Antibody recognition of a strand surface on the Fretibacterium Veg protein

The surface covered by this antibody Fv lay mostly on β-strands of the Veg protein from Fretibacterium. Leucine, isoleucine and tyrosine side chains gave it a largely nonpolar middle, bordered by an arginine, an aspartate and the last residues of the chain.

Target sequence: MPRTLTSIKNEINSYKGRLVRCRTSKGRNRTEEREGILLDVYPKLFTVYDESISSTVSFSYAEILTREVELEVLS

Starting Fv: VH: QVQLVETGGGLVQPGGSLRLSCEASEITISKNIMTWVRQAPGKGLEWVSLIVSDTYSDLSDSLKGRFTVSRDNSKNTMNLEMNSLRAGDTAVYYCARLTFRRHFYFDVWGQGTTVTVSS VL: AIQLTQSPSSLSASVGDRVTITCQATHDISYALNWYQQKPGKAPKLLIYDASNLQTGVPSRFSGSGFGTTFTFTISSLQPEDIATYFCHQGVTYSGIFGPGTKVEIK

The two are predicted to dock like this:
Amino acid sequence: MPRTLTSIKNEINSYKGRLVRCRTSKGRNRTEEREGILLDVYPKLFTVYDESISSTVSFSYAEILTREVELEVLS
Amino acid sequence: QVQLVETGGGLVQPGGSLRLSCEASEITISKNIMTWVRQAPGKGLEWVSLIVSDTYSDLSDSLKGRFTVSRDNSKNTMNLEMNSLRAGDTAVYYCARLTFRRHFYFDVWGQGTTVTVSS
Amino acid sequence: AIQLTQSPSSLSASVGDRVTITCQATHDISYALNWYQQKPGKAPKLLIYDASNLQTGVPSRFSGSGFGTTFTFTISSLQPEDIATYFCHQGVTYSGIFGPGTKVEIK
Repeated sequence: MPRTLTSIKNEINSYKGRLVRCRTSKGRNRTEEREGILLDVYPKLFTVYDESISSTVSFSYAEILTREVELEVLS
Repeated sequence: QVQLVETGGGLVQPGGSLRLSCEASEITISKNIMTWVRQAPGKGLEWVSLIVSDTYSDLSDSLKGRFTVSRDNSKNTMNLEMNSLRAGDTAVYYCARLTFRRHFYFDVWGQGTTVTVSS
Repeated sequence: AIQLTQSPSSLSASVGDRVTITCQATHDISYALNWYQQKPGKAPKLLIYDASNLQTGVPSRFSGSGFGTTFTFTISSLQPEDIATYFCHQGVTYSGIFGPGTKVEIK
């Protein structure tokens, strides 16, 4: 099924309070991985709490749609 | 040895208020995910609330509007403010640390503090 | 929402007996199932996390297994100090629920 920003947001909302892994494409075939707890779901972005830095990181649904960020549910 | 100690329990009338505190030793509250879990007499365990960071906390839906969770990083404490108390809030209240390897679990528990709501 | 049931609700066994407790989840929770011991008048204590991992300092007579919706907890040789209520708990979200508990007594 084709994905939309709305369908991505709805899927992300169903993961509130779960552990997730986010892989971010950094160019030059490099990726950066971040694990954390999916906390807030806002109109255009969601937040992930990264315990290793005691801080939150934001990701947009547009970044998911373009595959600049890939999200995997761990828990 | 990591320890969690709850205080502030007692006897209170319906509609009253109490403030519970959880003091930690050998761990820093602000670097951990801290949780309140309660147990009514003769009953099972019920998740109440947690605080993840200075900007994120959560409460059981049935308790929103009556309870507030917070922390005081200078005192290394987590607090639970309970208002509009009802008989159904009678329980032992535990603080616990939430952690994970692949999934969530509570690896450290306090001894609990008893709240009794009766007229 | 995920619900947990435990069976039996209570049991009585002799010292040295093998004791098995089952926890059932209404939804597939992978390995996200933990076991806690609560002795009379005491706080809960973590025994098993992520279905089968023994917490540090927990005696090896305790074990857990399972995946998906059915999980078991076993005491290989029941000891007098194992009199307690045992709770399962789902760790899918940070607000996961607990099972209703299984009370274990010595005959």

All structures here were predicted, and every verdict on binding came from scoring their interfaces, not from measurement. The prefixes H: and L: mark the antibody's heavy and light chains, each numbered sequentially as shown, and residues without a prefix belong to the target. Each variant was made from the incumbent, the best design up to that point, and compared with it.

In the starting model, CDR-H2 laid H:Val52, H:Ser53 and H:Tyr56 over Leu39, Asp40 and Tyr49. From CDR-H3, H:Phe100 met Leu19, H:His103 met Ser75, and H:Phe104 spanned Arg18, Leu19 and Ile37. In CDR-L3, L:Val92, L:Thr93 and L:Tyr94 ran along Gly17 and Arg18, with L:Tyr94 also reaching Ile37.

Variant 1. The mutation of L:glycine 91 to phenylalanine, in CDR-L3, was predicted to be very harmful. The glycine had only grazed Ser75, and with phenylalanine the complex could not be modelled with confidence. Glycine takes little room and allows backbone angles that other residues resist, so the loop may have depended on either property.

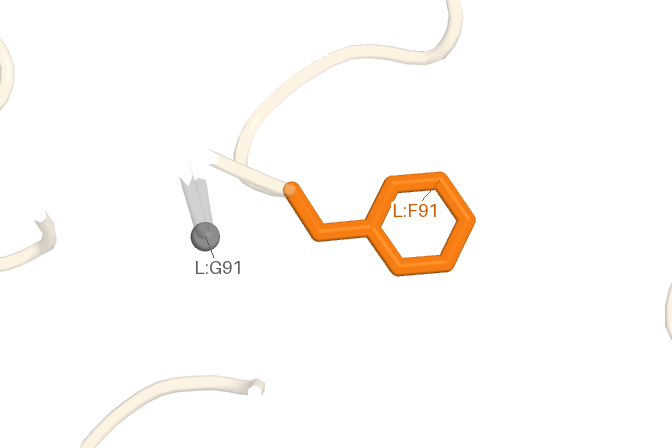
L:glycine 91 to phenylalanine is overlaid on the incumbent's pose, with the old residue gray and the new one orange; target residues, blue in the close-ups, are too distant to appear here. Dashes in these pictures mark polar contacts in a single prediction; the text goes by what most predictions agree on, which may be fewer bonds.

Variant 2. Changing L:valine 92 to tyrosine together with L:tyrosine 94 to leucine gave what was expected to be a weaker binder. The valine had rested on Arg18 and made a backbone hydrogen bond to Ser75, whereas L:Tyr92 directed its hydrogen bonding to Arg18. L:Leu94 kept the backbone bond to Gly17 and the packing on Gly17 and Ile37. However, the pose shifted, parting H:Val52 from Leu39, H:Phe104 from Arg18 and L:Thr93 from Gly17. These scattered losses may have outweighed the new bonding.

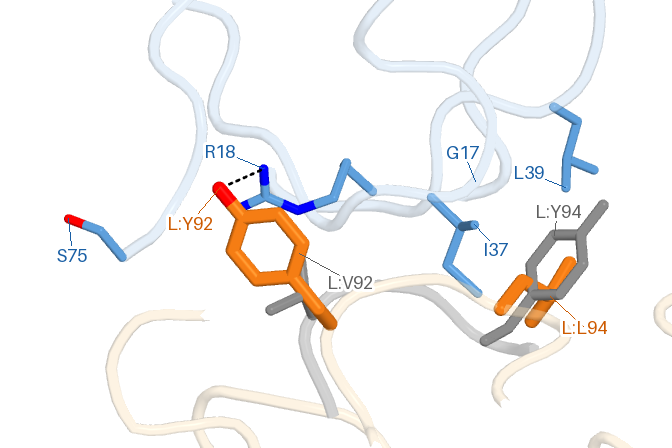
L:valine 92 to tyrosine and L:tyrosine 94 to leucine are shown with Gly17, Arg18, Ile37, Leu39 and Ser75.

Variant 3. Replacing H:histidine 103 with methionine, in CDR-H3, was predicted to be helpful, and this variant became the incumbent. Both side chains packed against Ser75, so the contacts alone did not explain the gain. A flexible, nonpolar methionine may have fitted the end of the target chain, beside Leu74, more easily than a rigid, polar ring.

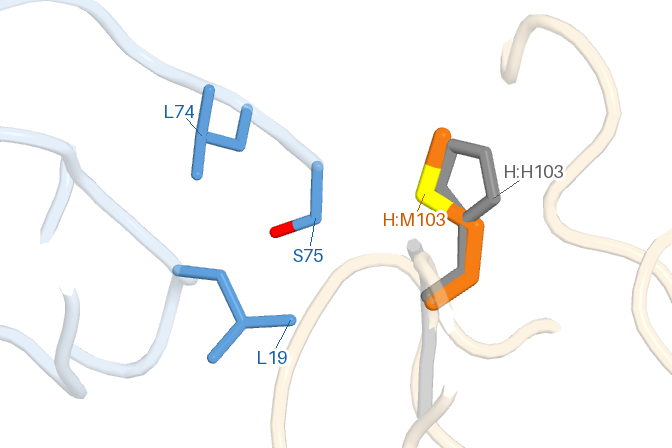
H:histidine 103 to methionine is shown with Leu19, Leu74 and Ser75.

Variant 4. Two CDR-H2 mutations, H:valine 52 to phenylalanine and H:tyrosine 56 to leucine, were together predicted to be strongly deleterious. H:Phe52 preserved the packing on Leu39 and Tyr49 and added a backbone hydrogen bond to Tyr49. H:Leu56 stayed on Leu39 but exchanged Asp40 for Tyr49 and Thr56, while H:Ser53 came away from Tyr49. Losing the aromatic ring beside Asp40 was one plausible cost, though crowding by the phenylalanine could not be excluded.

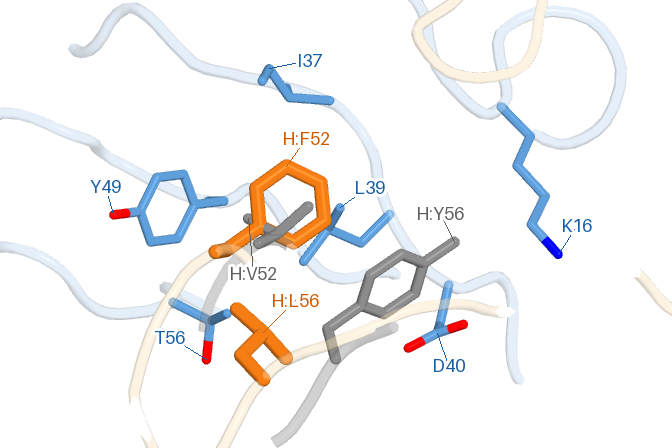
H:valine 52 to phenylalanine and H:tyrosine 56 to leucine appear with Lys16, Ile37, Leu39, Asp40, Tyr49 and Thr56.

Variant 5. With L:glycine 91 to methionine and L:valine 92 to isoleucine, the Fv was expected to be a weaker binder. The methionine brushed Ser75 as lightly as the glycine had, and the isoleucine reproduced the valine's contacts with Arg18 and Ser75. Elsewhere, H:Ile33 replaced H:Ser53 against Tyr49. Such small changes offered no clear cause, but the result was consistent with a preference for glycine at L:91.

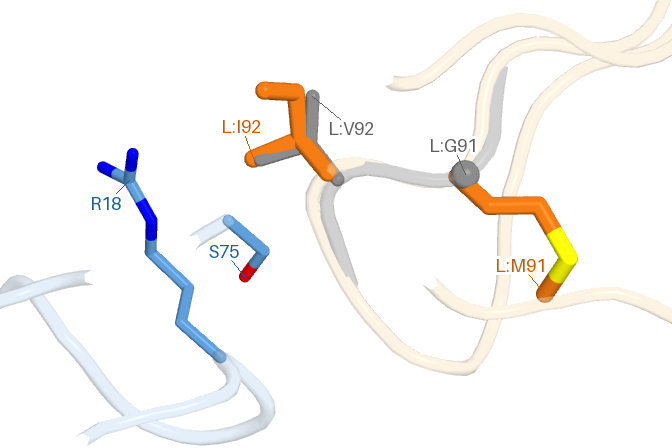
L:glycine 91 to methionine and L:valine 92 to isoleucine are drawn beside Arg18 and Ser75.

Variant 6. On its own, L:valine 92 to tryptophan was predicted to be very harmful. Where the valine had engaged Arg18 and Ser75, the tryptophan variant yielded no reliable binding geometry. An indole can stack well against arginine, but the prediction gave no sign of that in this background, nor any contacts from which to read a cause.

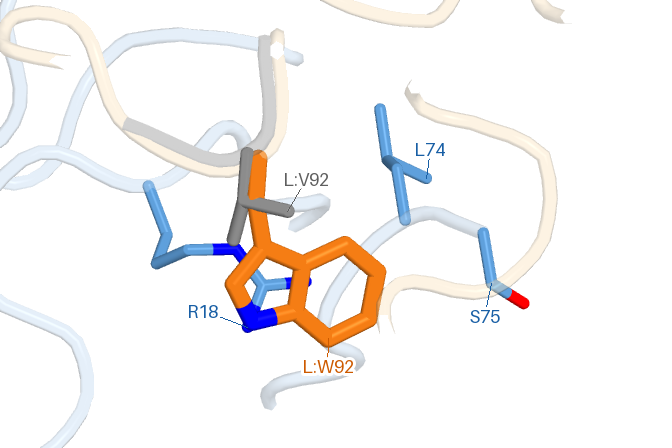
L:valine 92 to tryptophan is shown with Arg18, Leu74 and Ser75.

Variant 7. The combination of H:tyrosine 56 to asparagine and H:phenylalanine 104 to isoleucine was expected to be a much weaker binder. The asparagine held Leu39 but not Asp40, and the isoleucine held Ile37 but neither Arg18 nor Leu19. H:Ser53 left Tyr49, which instead gained packing from H:Ile33 and a backbone hydrogen bond from H:Lys31, and H:Phe100 reached Ile37. These additions apparently did not make up for two flat rings that had each bridged neighbouring target residues.

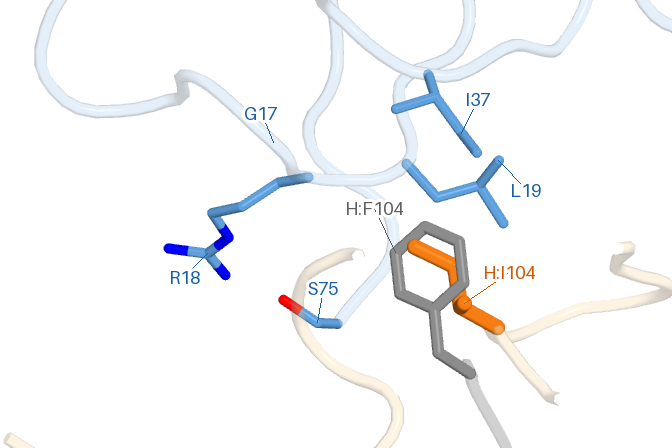
H:phenylalanine 104 to isoleucine is shown with Gly17, Arg18, Leu19, Ile37 and Ser75.

Variant 8. Mutating H:methionine 103 to aspartate and L:tyrosine 94 to phenylalanine was predicted to be deleterious. The aspartate still lay against Ser75, and the phenylalanine kept the tyrosine's contacts while adding Leu39. With the contacts so well preserved, the cost may have come from partly burying a charge at H:103 or from removing the hydroxyl at L:94. The pairing left the two possibilities unresolved.

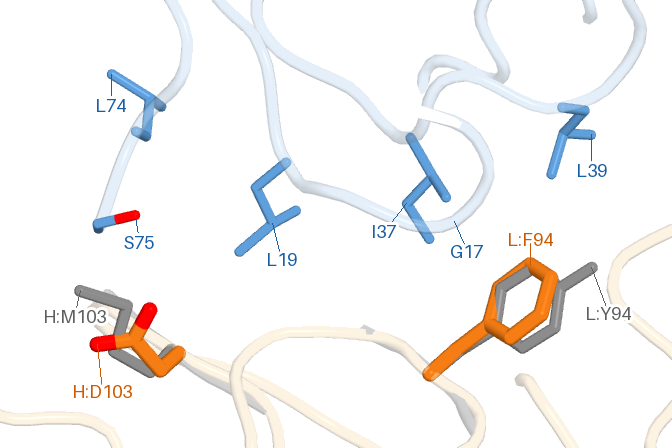
H:methionine 103 to aspartate and L:tyrosine 94 to phenylalanine appear with Gly17, Leu19, Ile37, Leu39, Leu74 and Ser75.

Variant 9. The single mutation of H:tyrosine 56 to tryptophan was predicted to be beneficial, and it joined H:Met103 in a new incumbent. The tryptophan packed on Leu39 and Asp40, as the tyrosine had, and also hydrogen-bonded to Asp40. An indole offers a broad face to a leucine and an NH donor to a carboxylate, which probably suited this boundary between nonpolar and charged surface. The gain came even though H:Val52 lost Leu39 and H:Ser53 lost Tyr49.

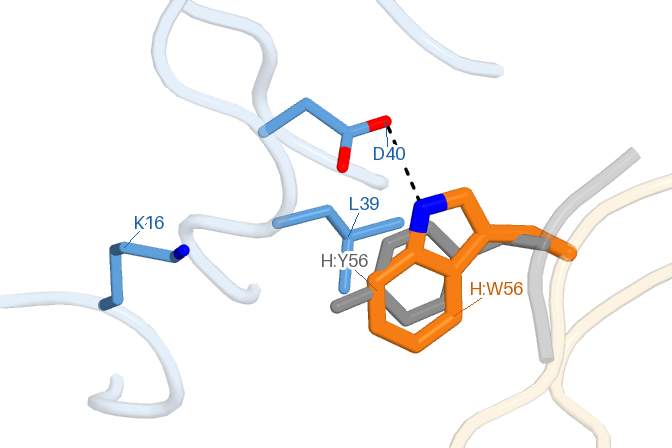
H:tyrosine 56 to tryptophan is shown with Lys16, Leu39 and Asp40.

Variant 10. A much weaker binder was expected from H:tryptophan 56 to aspartate combined with L:tyrosine 94 to phenylalanine. No dependable complex was obtained. The aspartate removed the ring from Leu39 and would have set a negative charge near Asp40 in place of a hydrogen-bond donor. That made it the likelier culprit on chemical grounds, although the phenylalanine was never tested alone.

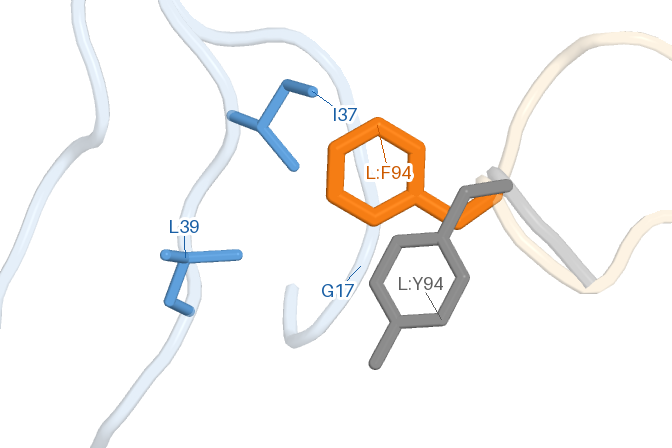
L:tyrosine 94 to phenylalanine is superimposed on the incumbent's pose, with Gly17, Ile37 and Leu39.

Variant 11. Exchanging L:tyrosine 94 for arginine was predicted to be strongly deleterious. The tyrosine had paired its backbone with Gly17 and laid its ring on Gly17 and Ile37, whereas the arginine variant could not be placed confidently. A flexible cation was probably a poor match for this nonpolar spot, especially with Arg18 nearby.

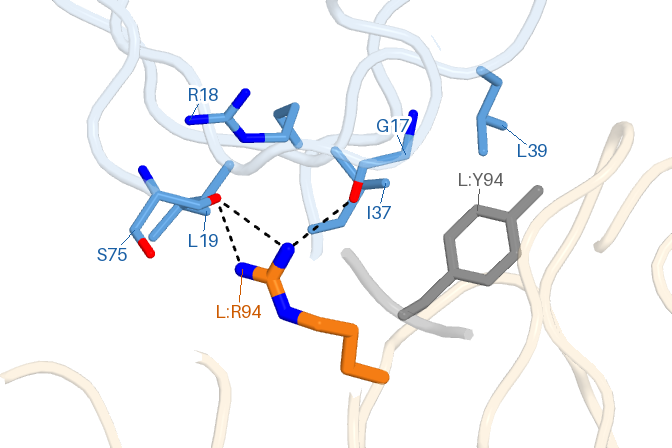
L:tyrosine 94 to arginine is drawn with Gly17, Arg18, Leu19, Ile37, Leu39 and Ser75.

Variant 12. The mutation of H:phenylalanine 104 to tryptophan was predicted to be very harmful. The phenylalanine had sat across Arg18, Leu19 and Ile37, and the larger ring left the binding mode uncertain. Together with the reduced reach of isoleucine in variant 7, this suggested a site closely matched to a phenyl ring.

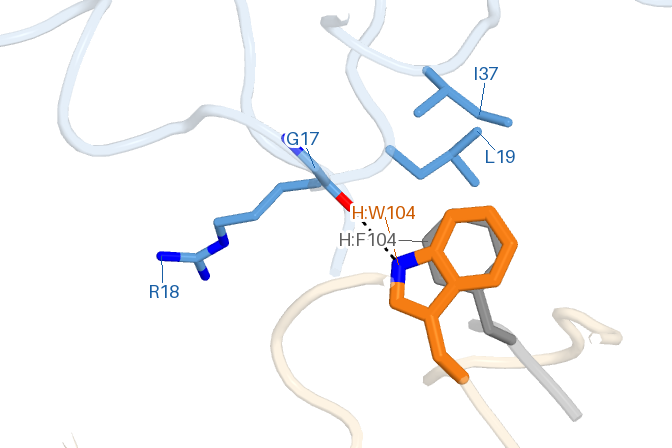
H:phenylalanine 104 to tryptophan is shown with Gly17, Arg18, Leu19 and Ile37.

Variant 13. In CDR-L1, L:serine 30 to tyrosine produced what was expected to be a much weaker binder. The serine had been at the fringe of Ser75, and the tyrosine packed against it directly. The added contact did not account for the decline, though a bulky ring may have disturbed the neighbouring loops.

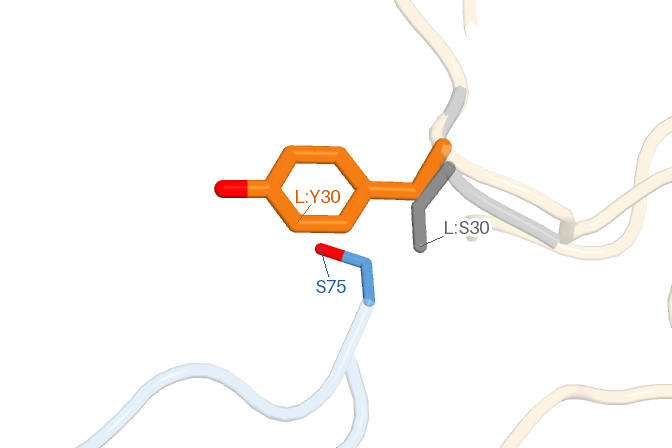
L:serine 30 to tyrosine is shown beside Ser75.

Variant 14. Taken together, H:arginine 102 to tyrosine and L:serine 30 to phenylalanine were predicted to be very harmful. H:Tyr102, like the arginine, only skirted Leu19, Leu74 and Ser75, while L:Phe30 made glancing contact with Arg18 and Ser75. Neither ring found a substantial surface to cover. The result echoed the previous aromatic at L:30, so the cost of losing the arginine remained unknown.

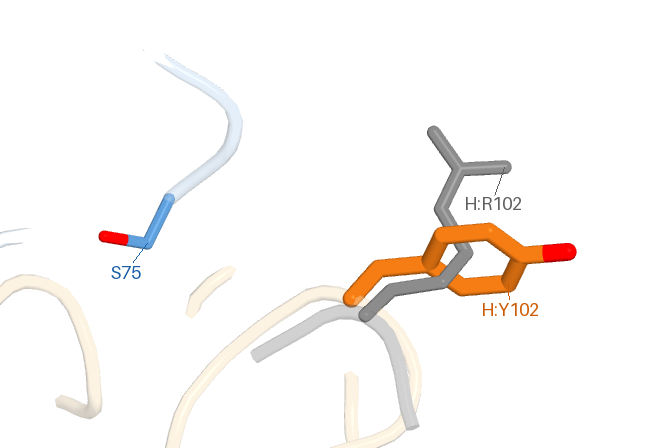
H:arginine 102 to tyrosine is shown beside Ser75.

Variant 15. Pairing H:serine 53 to threonine with L:valine 92 to tryptophan was predicted to be helpful, and this variant took over as the incumbent. The serine had no longer held any persistent contact, but the threonine, with its extra methyl group, packed on Tyr49, as did H:Ile33. The valine had by now retained only its packing on Arg18; the tryptophan kept this, added a backbone hydrogen bond to Arg18 and reached Ser75. H:Met103 lost a contact with Leu74. The same tryptophan had fared badly in variant 6, before H:Trp56 and H:Thr53 were present, so its effect apparently depended on context. Neither mutation could be credited alone.

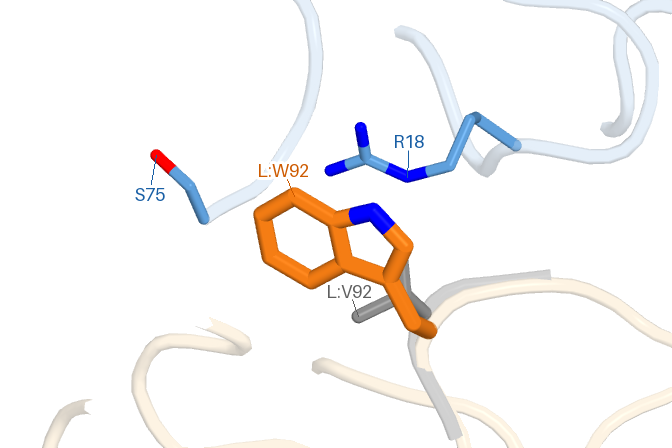
L:valine 92 to tryptophan is shown with Arg18 and Ser75.

Variant 15 was the best design overall, carrying H:Thr53, H:Trp56, H:Met103 and L:Trp92. It was expected to be a much stronger binder than the starting Fv, and its interface was predicted with confidence. In this model H:Arg102 also hydrogen-bonded to the backbone of Ser75, and L:Ser30 packed against the same residue.

Final Fv: VH: QVQLVETGGGLVQPGGSLRLSCEASEITISKNIMTWVRQAPGKGLEWVSLIVTDTWSDLSDSLKGRFTVSRDNSKNTMNLEMNSLRAGDTAVYYCARLTFRRMFYFDVWGQGTTVTVSS VL: AIQLTQSPSSLSASVGDRVTITCQATHDISYALNWYQQKPGKAPKLLIYDASNLQTGVPSRFSGSGFGTTFTFTISSLQPEDIATYFCHQGWTYSGIFGPGTKVEIK

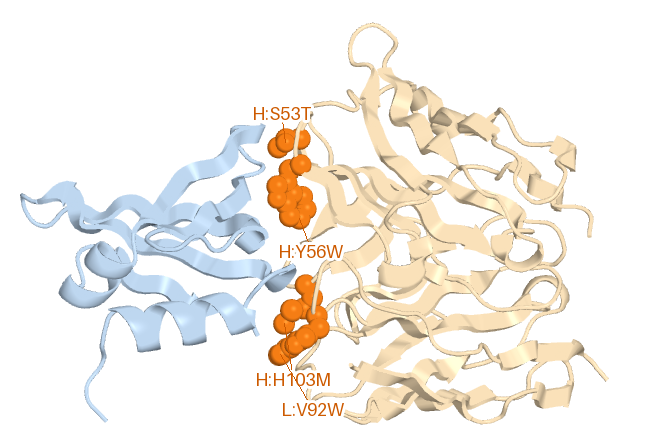
The whole final complex is shown with the target pale blue, the binder pale orange and the side chains that differ from the start as orange spheres.

The predictions favored an interface carried by aromatic side chains of particular sizes. H:Phe104 covered Arg18, Leu19 and Ile37, with H:Phe100 alongside on Leu19, and L:Tyr94 combined packing on Ile37 with a backbone bond to Gly17. Leu39 and Asp40 were best served by tryptophan at H:56, a large ring with a hydrogen-bond donor. Around this core, the best model placed modest β-branched residues (H:Ile33, H:Val52 and H:Thr53) on Tyr49 and flexible, uncharged methionine at H:103 by Ser75. Tryptophan at L:92 suited Arg18 only in the presence of H:Thr53 and H:Trp56.

The predictions argued against replacing L:Gly91, putting rings at L:30, enlarging H:104 or placing arginine at L:94. Less certainly, since these were tried only in pairs, they disfavored nonaromatic residues at H:56 and H:104, aspartate at H:103, and leucine or phenylalanine at L:94. Added bulk or an extra contact was not enough in itself, and the favored side chains appeared to be those that matched the local shape and polarity of the target.